# Side-chain replacements in a nanobody directed at a DUF2147 protein

The starting design is a 115-residue nanobody (VHH), modelled with all three CDR loops against a DUF2147 domain-containing protein from Pseudomonadota.

Target sequence: MKLSMKTKAIVLAGLTTLSMSVMAAEPIIGTWQTYEDGQAKAQVRISQSGNTFTGVLVHGNTEKAKKYEGKTVLVGFKSVGNNAYEGKAKDPRWGFGLPATINVNGSHLSIKVPVKGSQTWSRIK

Starting design: QLQLVESGGGLVQAGGSMRLSCAASRNIIAYDMGWHRQAPGKQRELVAKIMDSYTKYADSVKGRFTISRDNTKNTVYLQMNSLKVEDTAVYYCAATRFFRDKDYWGQGTQVTVSS

The predicted pose of the binder on its target:
Amino acid sequence: MKLSMKTKAIVLAGLTTLSMSVMAAEPIIGTWQTYEDGQAKAQVRISQSGNTFTGVLVHGNTEKAKKYEGKTVLVGFKSVGNNAYEGKAKDPRWGFGLPATINVNGSHLSIKVPVKGSQTWSRIK
Amino acid sequence: QLQLVESGGGLVQAGGSMRLSCAASRNIIAYDMGWHRQAPGKQRELVAKIMDSYTKYADSVKGRFTISRDNTKNTVYLQMNSLKVEDTAVYYCAATRFFRDKDYWGQGTQVTVSS
């Protein structure tokens, strides 16, 4: 019966990778409800890929918004501390994004696009 | 609430030029502006749109039409050159905002191109 030192090294390597995966505590991550004129418009799922955050329109509450399900609407966001993020907001009707800032406060997300305006979204999950 | 009023339409011979104007009831700097047209028996179609300095045109009008805006006058223009009979339509000014779905529409101006 041969239990060797080689077996211990493999098990320990697995534990260190699990510790690295517990980094998903960023307040921007989740599914967010958007509004237009007080009415539910769309749901955006924000997830992490590497060191950036991406938002995808996963559900349209209106017929207009349903046309854009699956489209990326938040591109290349990075944390700048204090629950604030900077990146680009992409309107699917145009082929590019504009600079935007996001601030997360509890269950609310504020997104601002200079000159164009701002919105407040509500956390679903 | 944003109100839009088109002007400058009328009768023009093929090969001629015409400039349409769209006056907005308030500041338009935050708005994406556009021109659409509807020919008899056809669906309304995008002609041109502008966001800041970025423009997009329908293939049928590229090189002939130019959209522009003057934010100090709350006005959007459509310069139409080398007009063709198929450009005959009611032309509508439209506005929306970045990241918003609500549209604002004018009542339209008739453009008639005679051969």
């Amino acid at each position: 019966m041969k239990l060797s030192m080689k077996t211990k090294a493999i098990v320990l390597a697995g534990l260190t990778t699990l510790s690295m995966s517990v980094m998903a505590a960023e307040p921007i991550i989740g599914t967010w409800q958007t509004y237009e004129d007080g009415q539910a418009k769309a749901q955006v799922r924000i997830s992490q890929s590497g060191n950036t955050f991406t938002g995808v329109l996963v559900h349209g509450n209106t017929e207009k918004a349903k046309k854009y399900e699956g489209k990326t609407v938040l591109v290349g966001f990075k944390s700048v501390g204090n629950n604030a993020y900077e990146g680009k907001a992409k309107d699917p009707r145009w082929g590019f994004g504009l600079p935007a800032t996001i601030n997360v406060n509890g269950s609310h997300l504020s997104i601002k696009v200079p000159v164009k305006g701002s919105q407040t979204w509500s956390r679903i999950k | 609430q944003l109100q839009l009023v088109e002007s400058g339409g009328g009768l023009v011979q093929a090969g001629g030029s015409m400039r349409l104007s769209c006056a907005a009831s308030r500041n338009i700097i935050a708005y994406d502006m556009g021109w659409h047209r509807q020919a008899p028996g056809k669906q309304r179609e995008l002609v041109a749109k502008i966001m800041d300095s970025y423009t997009k045109y329908a293939d049928s009008v590229k090189g002939r039409f130019t959209i522009s805006r003057d934010n100090t006058k709350n006005t959007v223009y459509l310069q139409m050159n080398s007009l063709k009979v198929e450009d005959t339509a009611v032309y509508y000014c439209a506005a929306t905002r970045f990241f918003r779905d609500k549209d604002y529409w004018g009542q339209g101006t008739q453009v008639t191109v005679s051969s």

Residues are numbered sequentially along each chain, not by an antibody scheme. The binder's CDR1 meets target W94, V115 and K116, while CDR2 lies against target W94, F96 and L98. CDR3 sets F98 and F99 against the target's strands, and its polar residues face target E36, D37, K64 and R93. All structures, and all verdicts on whether binding rises, falls or holds, are computed rather than measured. Each mutant is made from, and compared with, the best design so far, called the working design; replacements are always in the binder.

(1) F99Y/D103S is predicted to bind far more loosely than the working design. Originally F99 packs against a largely nonpolar site that includes target V73, A89 and W121, and D103 forms a salt bridge with target K64. The mutant cannot be placed reliably, so its contacts are unknown. Burying a tyrosine hydroxyl may be costly, but the two replacements are not separated.

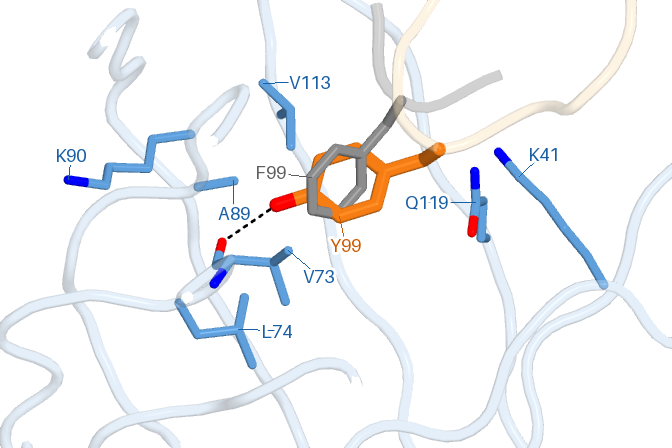
F99Y is shown with the old side chain in gray, the new one in orange and target residues, including V73, L74 and A89, in blue. In every panel, a dashed line is a polar contact in that particular model; the text follows the consensus of the predictions, so the two can differ.

(2) Following F99M/R100S, predicted affinity is maintained, and the working design stays as it is. M99 keeps backbone hydrogen bonds to target K41 and D91 but loses most of the ring's packing. S100 gives up a salt bridge with target D37 and gains a hydrogen bond to target E36. Both replacements may be tolerated, or one may offset the other.

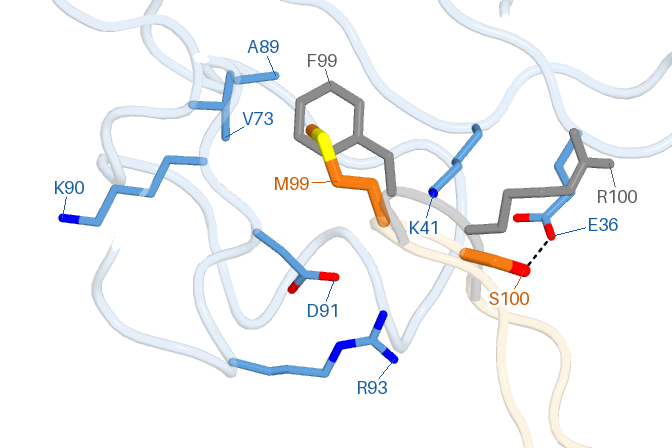
F99M/R100S is shown with target E36, K41, D91 and R93.

(3) The Y54N/T96D mutant probably binds worse, according to the model. N54 still touches target F96, and D96 turns a hydrogen bond with target R93 into a salt bridge while packing against target R93 and W94. These contacts do not explain the decline, though a partly buried carboxylate or the missing aromatic ring could contribute.

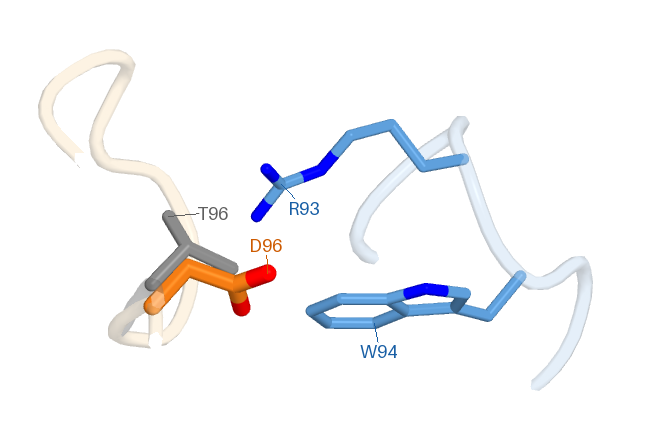
T96D is shown beside target R93 and W94.

(4) The A30H/R97K change seems to hurt predicted binding severely. In the working design A30 rests on target K116, whose backbone also accepts a hydrogen bond from R97. No dependable arrangement emerges for the mutant. Histidine may crowd this spot, or lysine may fail to reproduce arginine's hydrogen-bond geometry.

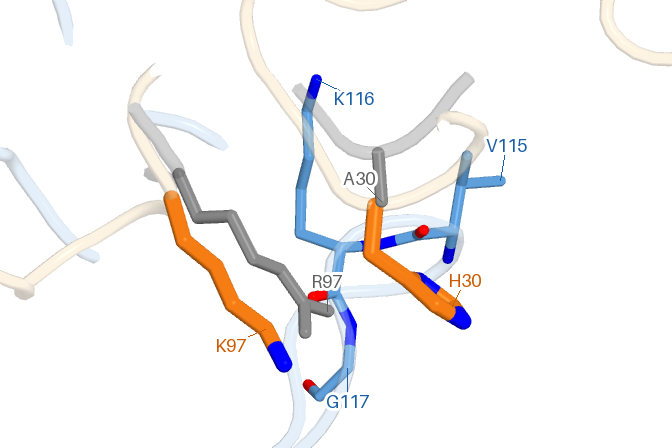
A30H/R97K is shown with target V115, K116 and G117.

(5) With K49D/M51Y, the modelled complex is likely much looser. K49 normally donates a hydrogen bond to the backbone of target R93, and M51 lies across target W94, F96 and L98. The mutant's position is uncertain. Aspartate cannot donate that bond, and a rigid tyrosine may fit the hydrophobic patch less well than flexible methionine.

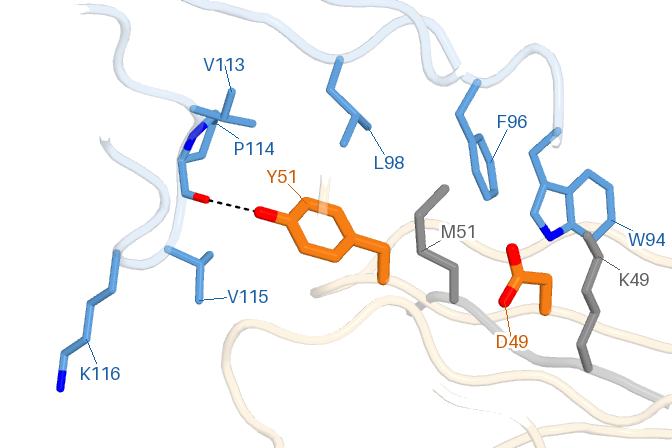
K49D/M51Y is shown with target W94, F96, L98 and K116.

(6) After F98Y/D103Y, computed affinity decreases sharply. The replacements alter F98, which sits among target A89, K90, D91, L98, V113 and K116, and remove the charge that pairs with target K64. The model gives no trustworthy new contacts. One possibility is that the site around F98 has no room or partner for a hydroxyl.

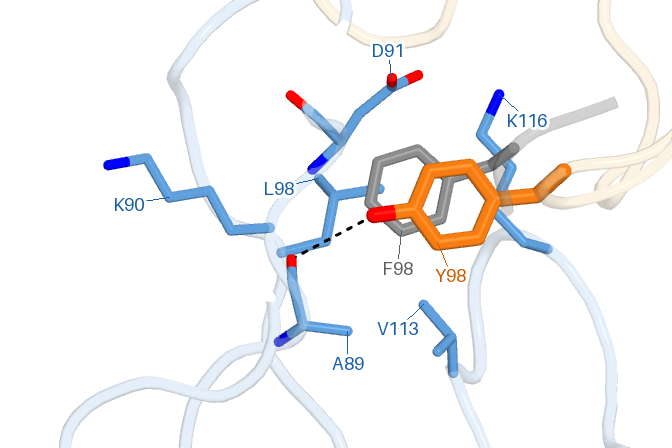
F98Y is shown among target A89, D91, L98 and V113.

(7) The K49W/F98N mutant is expected to bind far worse, and it has no well-defined position on the target. Tryptophan is unlikely to reproduce the bond from K49 to the backbone of target R93. Asparagine offers a small polar amide where the phenyl ring covered target L98 and V113. Either loss could matter.

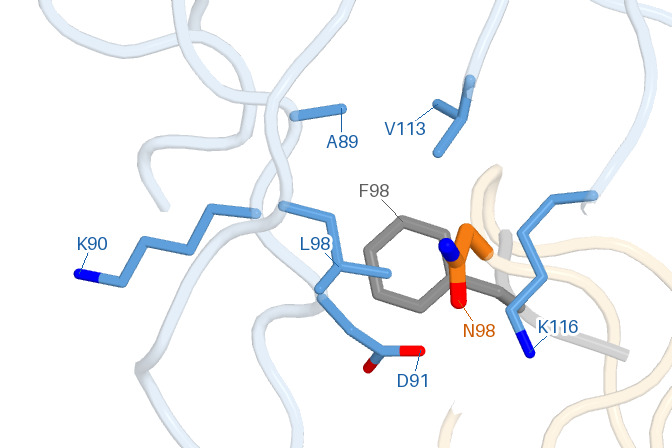
F98N is shown with target A89, L98, V113 and K116.

(8) The M51Y/F98K change appears to do heavy damage to predicted binding. Y51 leaves target W94 and hydrogen-bonds to the backbone of target P114. K98 reaches the backbone of target F96 and loses packing that includes target A89 and V113. The salt bridge from binder D52 to target K116 also disappears. Some packing is gained elsewhere, but the shift suggests that a charged amine cannot fill the phenyl ring's site.

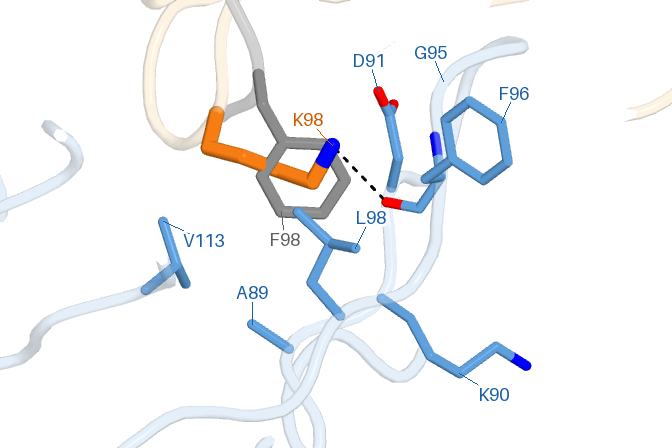
F98K is shown with target A89, F96, L98 and V113.

(9) R97L/F98Q likely gives a far looser binder in the model, with no reliable docking geometry. Leucine cannot make the side-chain hydrogen bond from R97 to the backbone of target K116. Glutamine puts a polar group where F98 met target A89, L98 and V113. Both plausibly weaken the same stretch of CDR3.

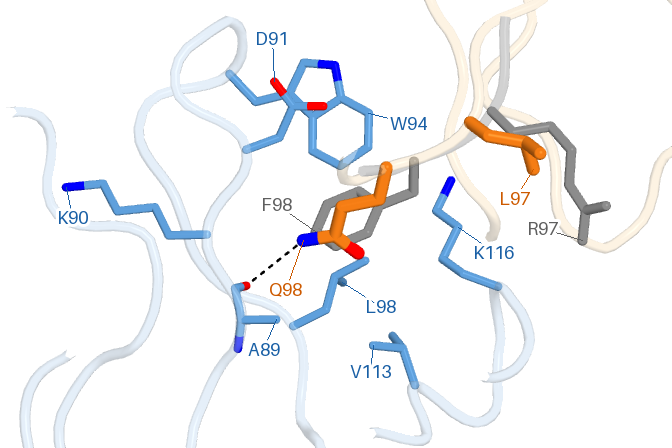
R97L/F98Q is shown with target A89, W94, V113 and K116.

(10) Following T96S/F99W, predicted affinity increases, and this mutant becomes the working design. W99 keeps the packing partners of phenylalanine, reaches target L74 and I111 as well, and hydrogen-bonds to the backbone of target K90, although a backbone bond to target Q119 is lost. S96 only grazes target R93, and binder M51 gains contact with target K116. The indole probably drives the gain by filling the site and satisfying its own NH group, but it is not tested alone.

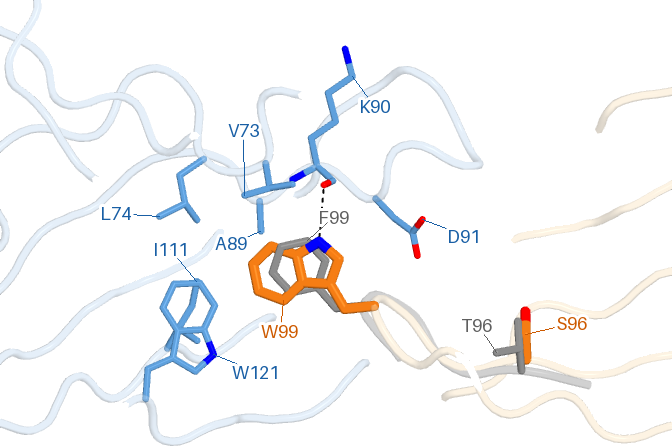
T96S/F99W is shown with target V73, L74, K90, I111 and W121.

(11) The K56E/D103P mutant is predicted to bind about equally and is not retained. E56 touches target W94, whereas K56 had no lasting contact. P103 loses the salt bridge that D103, in this working design, makes with target R93. That ion pair may be dispensable, or the new contact may compensate.

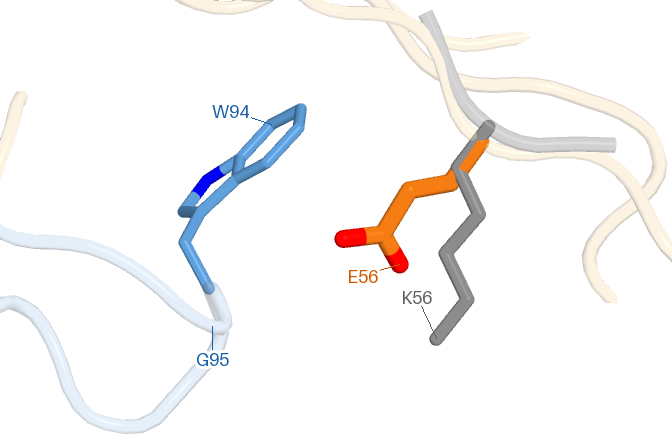
K56E is shown near target W94 and G95.

(12) The I29L/F98W change seems to hurt greatly in the prediction. L29 rests on target V115 just as isoleucine did. W98 moves off target K90, D91, L98 and K116 and onto target W94, I111 and Q119. Binder W99 shifts away from target L74, and binder K49 loses its hydrogen bond to target R93. A second indole appears too bulky to fit without displacing its neighbor.

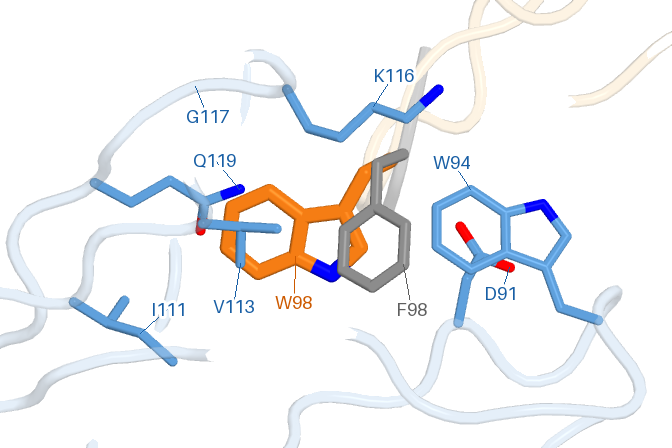
F98W is shown with target W94, I111, V113 and Q119.

(13) R100S/D103Y is predicted to bind more tightly, and both replacements are carried forward. S100 trades the salt bridge with target D37 for a hydrogen bond to target E36. Y103 hydrogen-bonds to target R93 in place of another salt bridge, and binder S96 also gains a bond to that arginine. Neutral polar groups may suit this mixed-charge surface because they shed water more cheaply. The presence of D103Y here points to F98Y as the likelier problem in mutant 6.

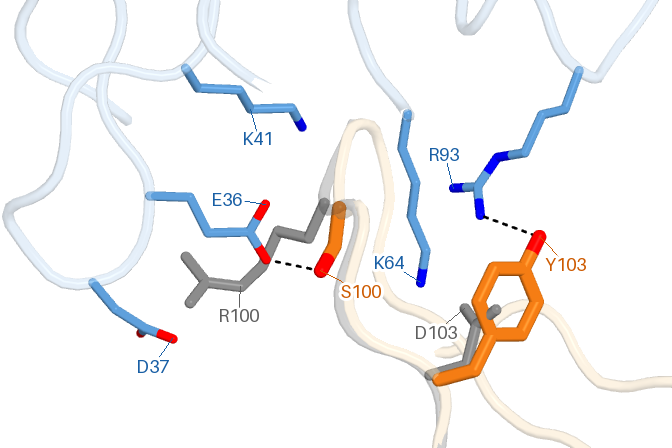
R100S/D103Y is shown with target E36, D37, K64 and R93.

(14) After S96T/D101T, computed affinity increases, making this the working design. D101 formed a salt bridge with target K41 and hydrogen bonds to target T62 and K64, but sat close to the like charge of target E36. T101 gives up those bonds and adds a side-chain hydrogen bond to that glutamate. T96, the original residue, makes only marginal contact with target R93. Relief of charge repulsion is therefore a plausible explanation, though not an isolated one.

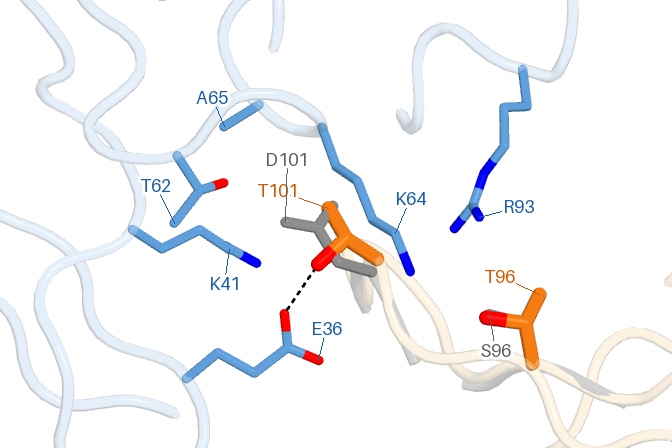
S96T/D101T is shown with target E36, K41, T62, K64 and R93.

(15) The K49Q/S100N mutant probably binds much worse, as modelled. Q49 stays against target W94 but loses the bond to the backbone of target R93. N100 touches target E36 without serine's hydrogen bond, and binder M51 loses target L98 and K116. New polar contacts elsewhere, including a salt bridge from binder D32 to target K116, apparently do not make up the difference.

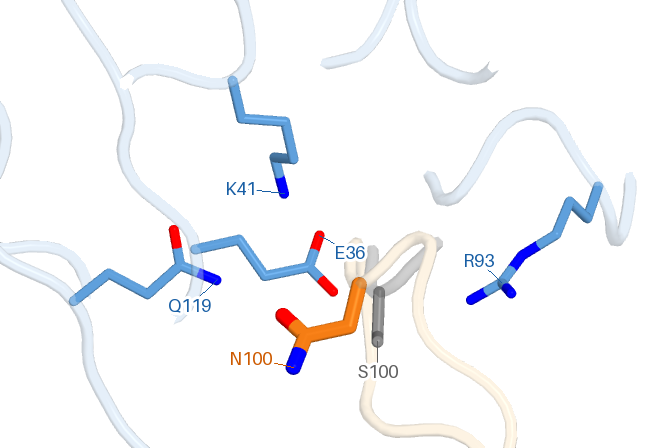
S100N is shown with target E36, K41, R93 and Q119.

(16) The F98V/S100P change looks very harmful to predicted binding and leaves the binder's placement unresolved. Valine is probably too short to span the site between target A89, L98 and V113. Proline removes the hydroxyl that bonds to target E36 and constrains a backbone that bonds to target R93.

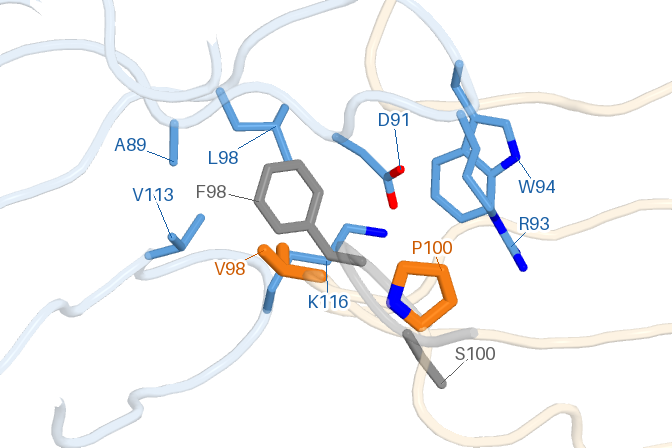
F98V/S100P is shown with target A89, R93, L98 and V113.

(17) D52R/R97K is expected to bind more loosely than the working design. R52 loses the salt bridge with target K116, instead touching target L98 and bonding to the backbone of target P114. K97 keeps its backbone bond to target R93 but lacks arginine's bond to the backbone of target K116. Binder D32 picks up a salt bridge with that lysine, which seems insufficient to compensate.

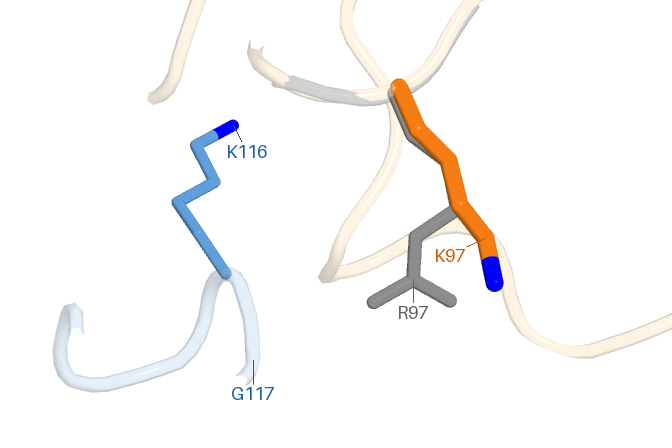
R97K is shown beside target K116 and G117.

The best design overall is mutant 14, which differs from the start by F99W/R100S/D101T/D103Y. It is predicted to bind far better than the starting design, and its interface is modelled with confidence.

Final design: QLQLVESGGGLVQAGGSMRLSCAASRNIIAYDMGWHRQAPGKQRELVAKIMDSYTKYADSVKGRFTISRDNTKNTVYLQMNSLKVEDTAVYYCAATRFWSTKYYWGQGTQVTVSS

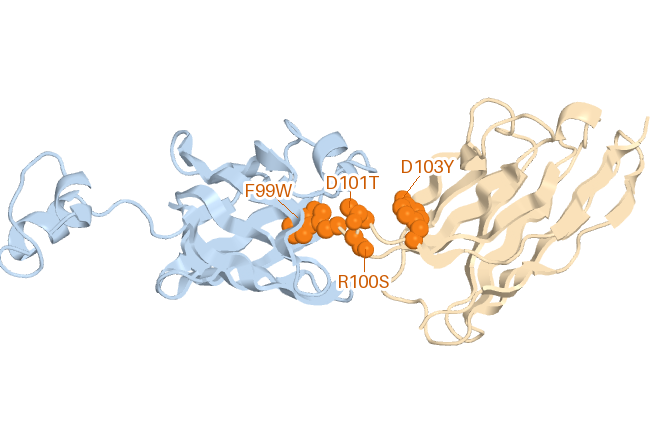
The whole final complex is shown with the target in pale blue, the binder in pale orange and side chains that differ from the start as orange spheres.

The predictions favor an interface built around two adjacent aromatic residues in CDR3. Binder position 98 suits phenylalanine, packed against target A89, L98 and V113. Every larger, smaller, polar or charged alternative tried there accompanies a large predicted loss, though always alongside a second replacement. Position 99 suits tryptophan, which reaches target L74 and I111 and bonds to the backbone of target K90.

Around this core, the predictions favor neutral hydrogen-bonding side chains: serine at 100 and threonine at 101 facing target E36, and tyrosine at 103 facing target R93. Serine and threonine both appear acceptable at 96. The models also favor keeping binder K49 and R97 as donors to the target backbone, M51 on the hydrophobic patch, and D52 paired with target K116. They argue against disturbing these supports, reshaping the ring at 98, or placing acidic side chains at 96 or 101, even where a salt bridge can form.